The site on this target, a nitroreductase domain-containing protein from Flavobacteriales, poses a problem of mixed chemistry. Its helices present small residues and leucines alongside charged side chains, so a binder must cover nonpolar surface without stranding polar groups away from water. The binder here is a nanobody, followed through a ranked series of variants. All structures and all effects on binding come from computed predictions, not from laboratory measurements.

Target sequence: MAMSLLQLAQKRHSPRAFNGTPLAWDDLANGFEAARLSSSSYNNQPWRFVVALRGEAGFDALLGTANPSNRTWMKDAGAIVGVMSSKILQKTGEKDHAAMLGVGMAVGAMELAFVESGLASMQAGGFDRKAFVELLQLPDHIAPLSLLAVGRLPDGQGHTAKDRMAMADIAFKVGDTIR

Starting nanobody: QVQLVESGGGLVQPGGSLRLSCAASGFSLSSKRFALVGWFRQAPGQGLEAVAAIFTSVGTTYYADSVKGRFTISRDNSKNTLYLQMNSLRAEDTAVYYCAAVKSLLLLPDPGNYYWGQGTLVTVSS

Structure prediction before any mutation:
């Protein structure tokens, strides 16, 4: 029986370490398909991903952009995904004001699909964006947002539930005081 | 104009060493215009293989598994020259070795993404 969406969300966590097992494209494919099917403003589909599998030169390049503290755990991932956003509406060239919202939704779906596939993932925002842009020669309308490490967990790595704000502290009726 | 000129190839016995040089002109080897500078090789009847590279913006290196521990890539920015020190050479290292500058890691299959030297032959034979 397949897990429900809520069960996948309850299982998803940011790992403390990966076990260094290489991944292949087929291991990641359902995550990218989930991202591809995400909604977006004007159907602009602003998400862009580059994938570097462990063992490829690109993995070492993307890892090299990570801040030192992030390298300590990212180095054992099976893959690193460069998460990026288009800044513009494809049809007009004007700014897509909702681009980062769209990418966030796509990565959220991707991470849940990875859990369903038996994988763990964690995003790092601490990386050298300028070096990332230079290594990939990104066009001006594409911006890097995060590095997403994907991999398998070491045997025996536990999952400690994170503290979560109460429902009343994140969801308010119109007219309530927002805290 | 971007130019790359290799030298240092030749005949060497197994277990021997060679140092390849690649003189660059028309750009700096440290230029952020290129994602990497590196060495590739093509053995007879085989496809092109990446051997070693320096990622220009982060300064880290890549080595193919077949050469790790035996080959060392380096560059001398004052001479604008890229080097490949090849130690403990084996018969399977026989190939034409090319120096290359690669514009983007996104366009690796695209021939227009590369600037190539003319190649230098390395033969490892008794």
């Amino acid at each position: 029986m397949a897990m429900s969406l809520l069960q996948l969300a309850q299982k998803r966590h940011s790992p403390r370490a990966f076990n260094g097992t290489p991944l292949a494209w087929d291991d990641l494919a359902n995550g990218f398909e989930a991202a591809r099917l995400s909604s977006s403003s004007y159907n602009n589909q602003p998400w862009r991903f580059v994938v570097a599998l462990r063992g490829e030169a690109g993995f070492d390049a993307l890892l090299g952009t990570a801040n030192p503290s992030n390298r300590t755990w990212m180095k054992d991932a099976g893959a690193i995904v460069g998460v990026m956003s288009s800044k513009i509406l494809q049809k007009t060239g004007e700014k897509d004001h909702a681009a980062m919202l769209g990418v966030g939704m796509a990565v959220g779906a991707m991470e849940l699909a990875f859990v369903e596939s038996g994988l763990a993932s964690m995003q790092a925002g601490g990386f050298d964006r300028k070096a990332f842009v230079e290594l990939l020669q990104l066009p001006d309308h594409i911006a890097p947002l995060s590095l997403l490490a994907v991999g398998r967990l070491p045997d025996g790595q536990g999952h400690t539930a994170k503290d979560r704000m109460a429902m009343a502290d994140i969801a308010f009726k119109v007219g309530d005081t927002i805290r | 104009q971007v130019q790359l000129v290799e030298s240092g190839g030749g005949l060497v016995q197994p277990g021997g060493s060679l140092r390849l040089s690649c003189a660059a002109s028309g750009f700096s080897l440290s230029s952020k215009r290129f994602a990497l500078v590196g060495w590739f090789r093509q053995a007879p009847g085989q496809g092109l293989e990446a051997v070693a590279a320096i990622f220009t913006s982060v300064g880290t290196t890549y080595y193919a598994d077949s050469v790790k521990g035996r080959f060392t890539i380096s560059r001398d920015n004052s001479k604008n020259t890229l080097y490949l020190q090849m130690n403990s050479l084996r018969a399977e290292d026989t190939a034409v070795y090319y120096c290359a500058a690669v514009k983007s890691l996104l366009l690796l299959p695209d021939p227009g993404n590369y600037y190539w030297g003319q190649g230098t032959l390395v033969t490892v034979s008794s």

Numbering runs sequentially along each chain, without an antibody numbering scheme. Residues belong to the binder unless marked as the target's. Each step is compared with the working design, the best variant so far.

Step 1 is V58H/P109N. V58, in CDR2, rests against target G64 and T65, while P109, in CDR3, makes no lasting contact. With these mutations, the complex is predicted to be more stable, and both are carried forward. H58 keeps the packing and adds a hydrogen bond to the backbone of target A61, while N109 stays off the interface. The new bond is a plausible cause, although this step cannot separate the two mutations.

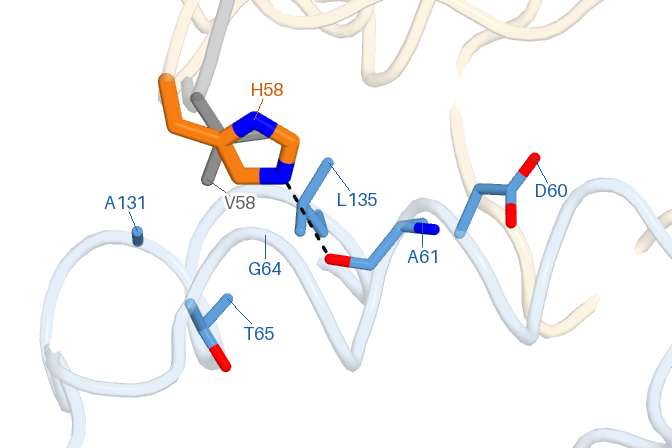
V58H beside target A61, G64 and T65, with the old side chain gray, the new one orange and target residues blue. Here and below, any dashes link polar atoms that lie close in one sampled model; the text follows the consensus of the predictions, so the two can differ.

Step 2, N113S, changes a CDR3 residue with no persistent target contact. Predicted affinity moves sharply upward, and S113 joins the working design. The serine makes no steady contact either. Elsewhere, L105 gains packing against target A61, while F55 loses target L135 and L106 loses target V50. CDR3 may settle differently, but the contacts do not explain so large a gain.

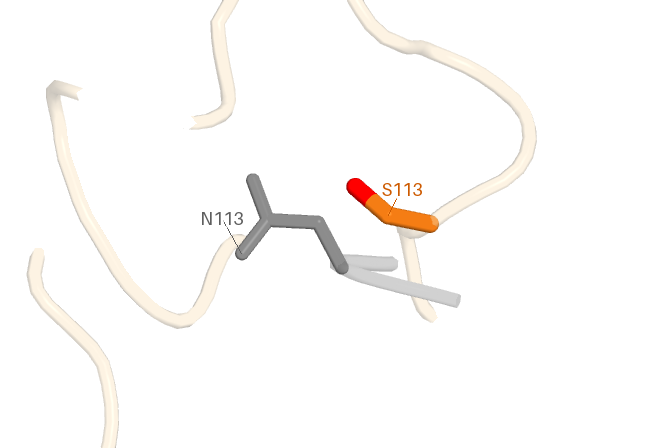
N113S, with no target residue near enough to be drawn.

Step 3, H58V, replaces the histidine that lies against target A61, G64 and T65 and bonds to the backbone of the first. The calculation suggests poorer binding, so H58 stays. Valine retains only target G64 and T65, and Y62 loses its contact with target E56. This isolated change supports the inference that histidine's reach to target A61 is useful.

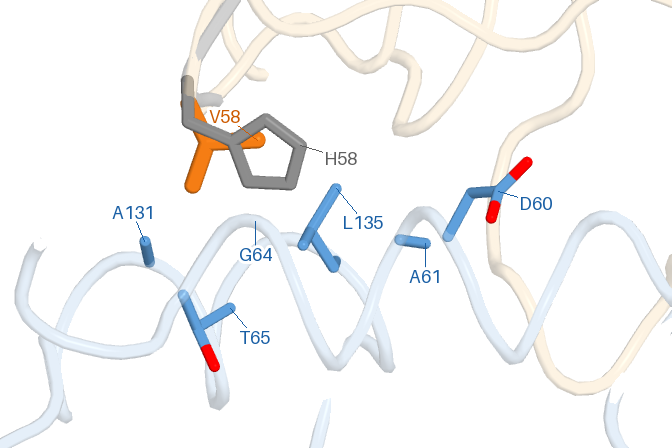
H58V beside target A61, G64 and T65.

Step 4 is F55L/T61S, both in CDR2. F55 covers target A57, D60 and A61, whereas T61 only grazes target D60. The pair is expected to weaken binding greatly and is set aside. No reliable bound arrangement emerges, so new contacts cannot be described. Leucine may cover this helix less well than a broad aromatic ring, though T61S could contribute.

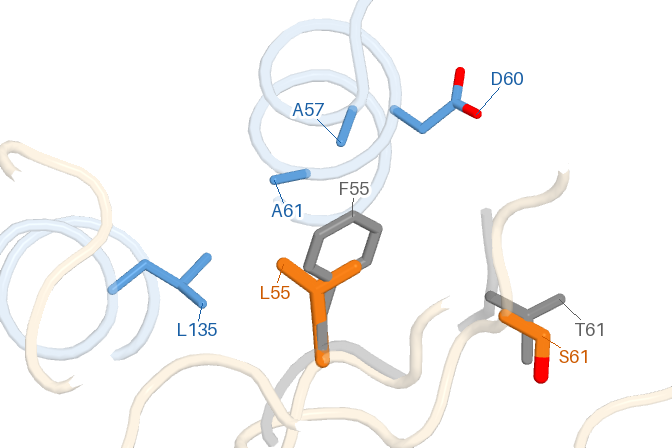
F55L/T61S laid onto the earlier design's pose, near target A57, D60 and A61.

Step 5, F55L/L108Y, removes the same ring from target A57, D60 and A61 and changes a CDR3 leucine that brushes target G58. With both in place, modelled binding is far weaker than for the working design, and neither is kept. The binder's placement is again uncertain. Two losses sharing F55L point toward a need for phenylalanine, although neither isolates it.

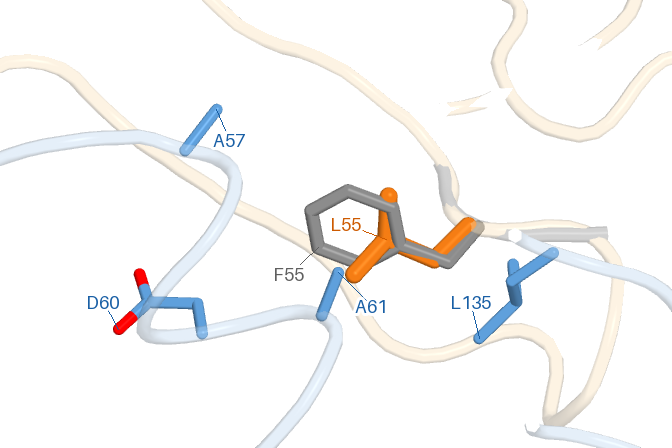
F55L laid onto the earlier design's pose, near target A57, D60, A61 and L135.

Step 6 is H58W/L106I. H58 sits against target A61, G64 and T65, and L106, in CDR3, touches target L136. This variant falls far behind the working design in the prediction and is dropped, with no dependable structure for the complex. Tryptophan may be too bulky, or isoleucine's branching near the backbone may disturb CDR3.

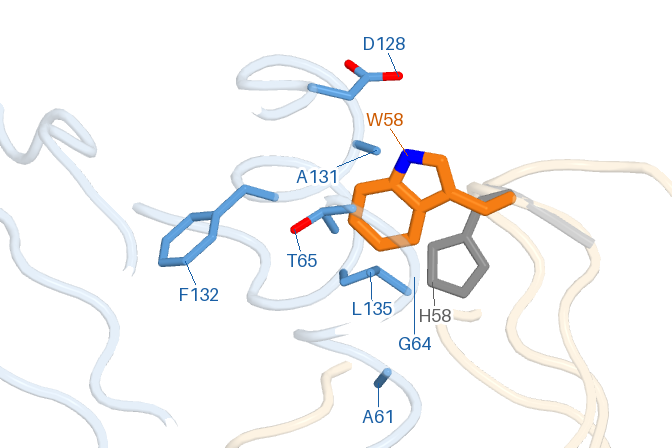
H58W laid onto the earlier design's pose, among target G64, T65, A131 and L135.

Step 7, H58D, puts a carboxylate in place of the ring that bonds to the backbone of target A61. The complex is predicted to be much less stable, so the working design stands. No clear binding geometry results. Charged aspartate cannot donate a hydrogen bond to a backbone carbonyl, and burying it near target D60 is probably costly.

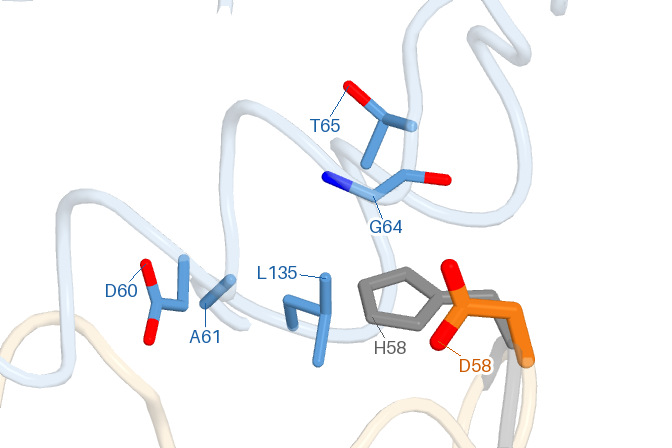
H58D laid onto the earlier design's pose, near target D60, A61 and G64.

Step 8, H58V/V102I, exchanges that same hydrogen-bonding histidine along with a CDR3 valine that has no steady target contact. Computed affinity drops steeply, and the pair is discarded. V58 touches target G64, T65 and L135, while I102 stays off the interface. Y62 loses target E56 and D60, and L105 loses target A61. Since H58V alone costs less, the larger residue at 102 may shift the binding loops indirectly.

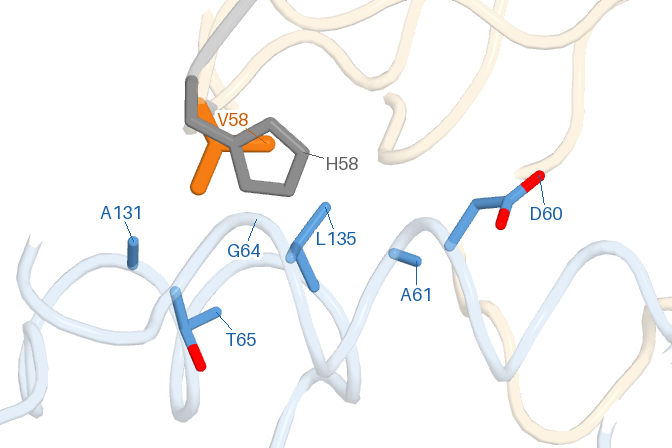
H58V near target G64, T65 and L135.

Step 9 is S57R/T60G, in CDR2. S57 fits against target A131 and L135 and hydrogen-bonds to target E134, while T60 lightly touches target D60 and G64. The calculation suggests much poorer binding, and neither mutation is retained. The binder finds no convincing position. Arginine may overfill the serine's space despite the nearby negative charge, and glycine may loosen the loop.

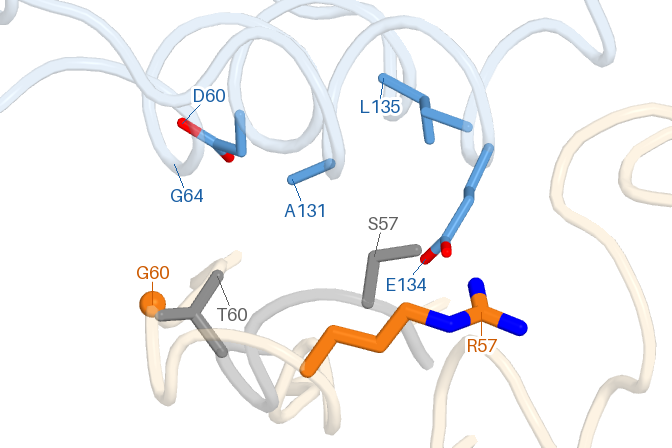
S57R/T60G near target D60, G64, A131, E134 and L135.

Step 10 is K32R/H58N. K32, in CDR1, leans on target E134, and H58 holds its contacts with target A61, G64 and T65. The expectation is that the pair greatly weakens binding, so it is left behind. The modelled complex is too uncertain to show contacts. Asparagine can donate a hydrogen bond but may pack less well than histidine or valine; an effect of K32R cannot be excluded.

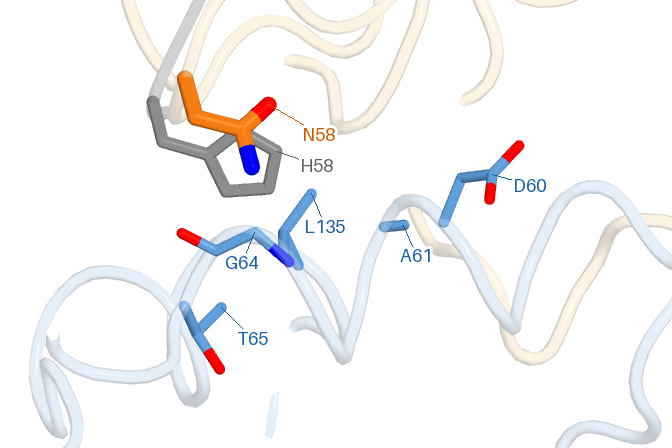
H58N near target A61, G64 and T65.

Step 11, H58V/G59D, changes the histidine bonded to target A61 and the adjacent glycine, which has no lasting contact. With both in place, predicted binding is stronger, and this variant becomes the working design. V58 nestles against target G64, T65 and L135, and D59 forms a salt bridge with target R71. T60 now bonds to the backbone of target D60 and meets target G64. Because H58V alone is unfavorable, the gain likely comes from D59, whether independently or together with valine.

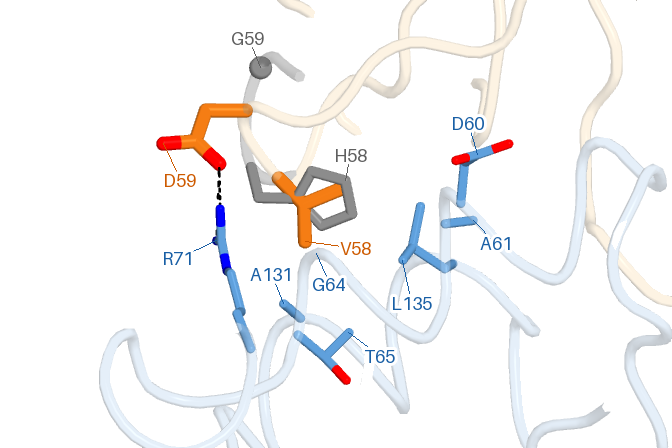
H58V/G59D near target G64, T65, R71 and L135.

Step 12, T61R, replaces a threonine that only skims target D60. In the prediction, the variant performs about like the working design, so T61 stays. Arginine also makes only glancing contact with target D60. Opposite charges apparently gain little from proximity unless their geometry lets them pair.

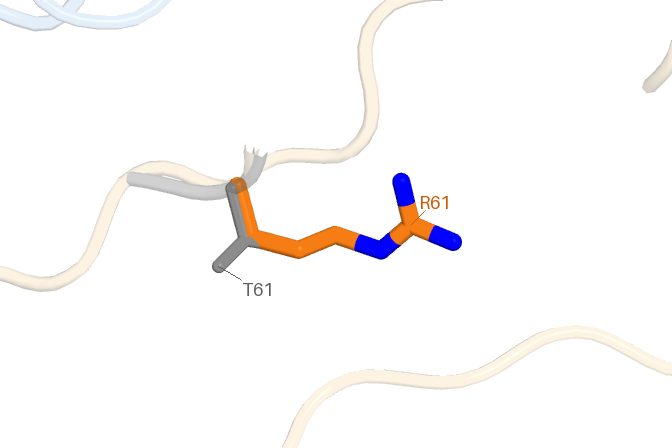
T61R, with no target residue near enough to be drawn.

Step 13 is A35W/L105M. A35, in CDR1, touches target L135. L105 lies against target A61, L135 and L136, and shares a backbone-to-backbone hydrogen bond with target L135. The mutated complex is predicted to be far less stable, and the pair is rejected. No trustworthy placement remains. Tryptophan may crowd this nonpolar patch, or flexible methionine may fill it less snugly than leucine.

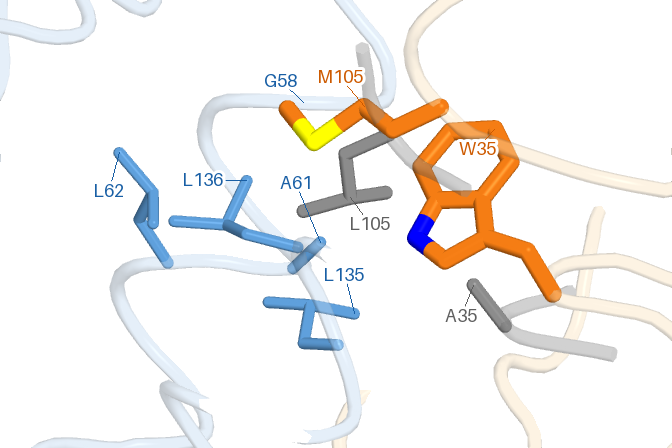
A35W/L105M near target A61, L135 and L136.

Step 14, V58W, replaces the valine seated against target G64, T65 and L135. Modelled affinity moves far downward, and V58 is kept. The bound arrangement is unresolved. Here tryptophan is tested alone, which strengthens the inference that a space accepting valine or histidine cannot hold an indole.

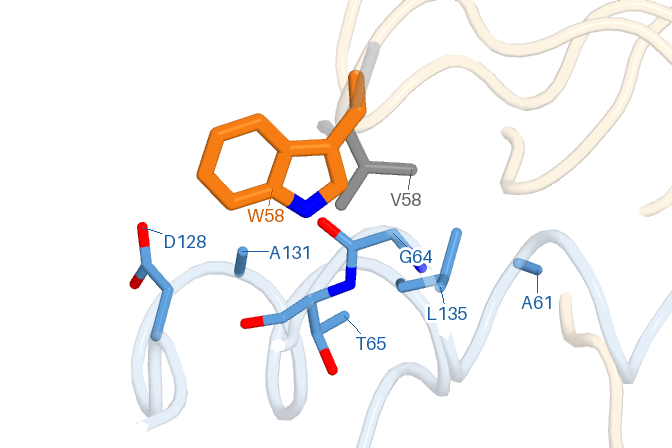
V58W among target G64, T65, A131 and L135.

Step 15, K32P, replaces a lysine that lies against target E134, forms a salt bridge with it, and bonds through its own backbone to target Q137. The calculation suggests essentially unchanged binding, so K32 remains. Proline preserves the packing and the backbone bond, but the salt bridge disappears, as does a bond from Y62 to the backbone of target G55. The lysine's charge therefore seems to add little, perhaps because water competes for it.

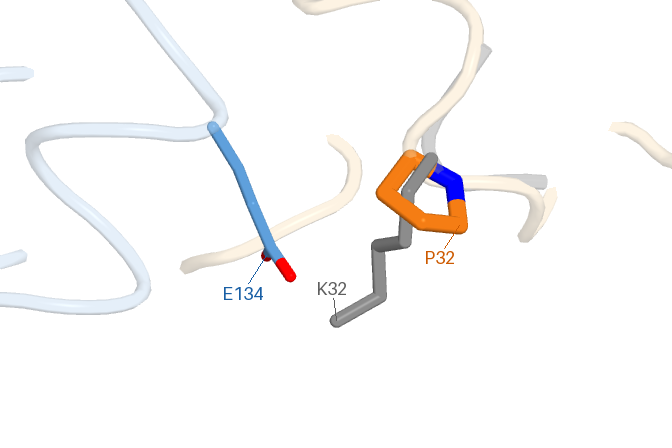
K32P beside target E134.

The best design overall is that of step 11, which differs from the start by G59D/P109N/N113S. It is predicted to bind far better than the starting nanobody, with a confidently modelled interface.

Final nanobody: QVQLVESGGGLVQPGGSLRLSCAASGFSLSSKRFALVGWFRQAPGQGLEAVAAIFTSVDTTYYADSVKGRFTISRDNSKNTLYLQMNSLRAEDTAVYYCAAVKSLLLLNDPGSYYWGQGTLVTVSS

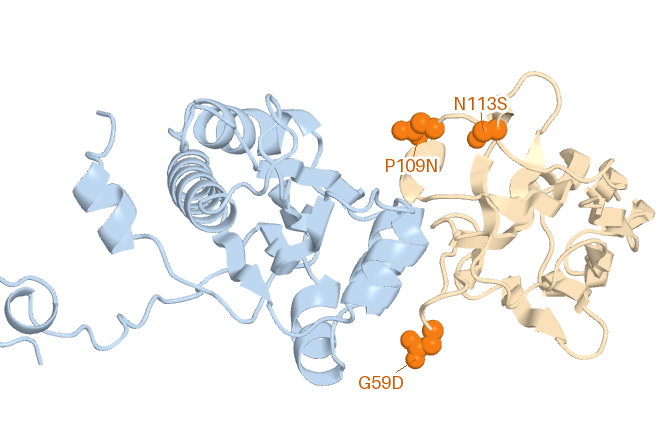
The final complex, with the target pale blue, the binder pale orange and the side chains that differ from the start as orange spheres.

For this target, the predictions favor close nonpolar packing supported by well-placed polar groups. Aromatic F55 covers target A57, D60 and A61, with Y62 alongside, while small A35 and aliphatic L105 and L106 meet the patch formed by target L135 and L136. Compact hydrogen-bonding residues serve at 57, 60 and 104, and an aspartate at 59 pairs with target R71. Position 58 suits histidine, or valine when D59 is beside it. Serine is strongly favored over asparagine at 113 despite making no steady contact, whereas positive charge at 32 or 61 offers little. The predictions argue against tryptophan or aspartate at 58 and, less certainly because those mutations come in pairs, against losing the ring at 55 or enlarging residues 35, 57 and 102.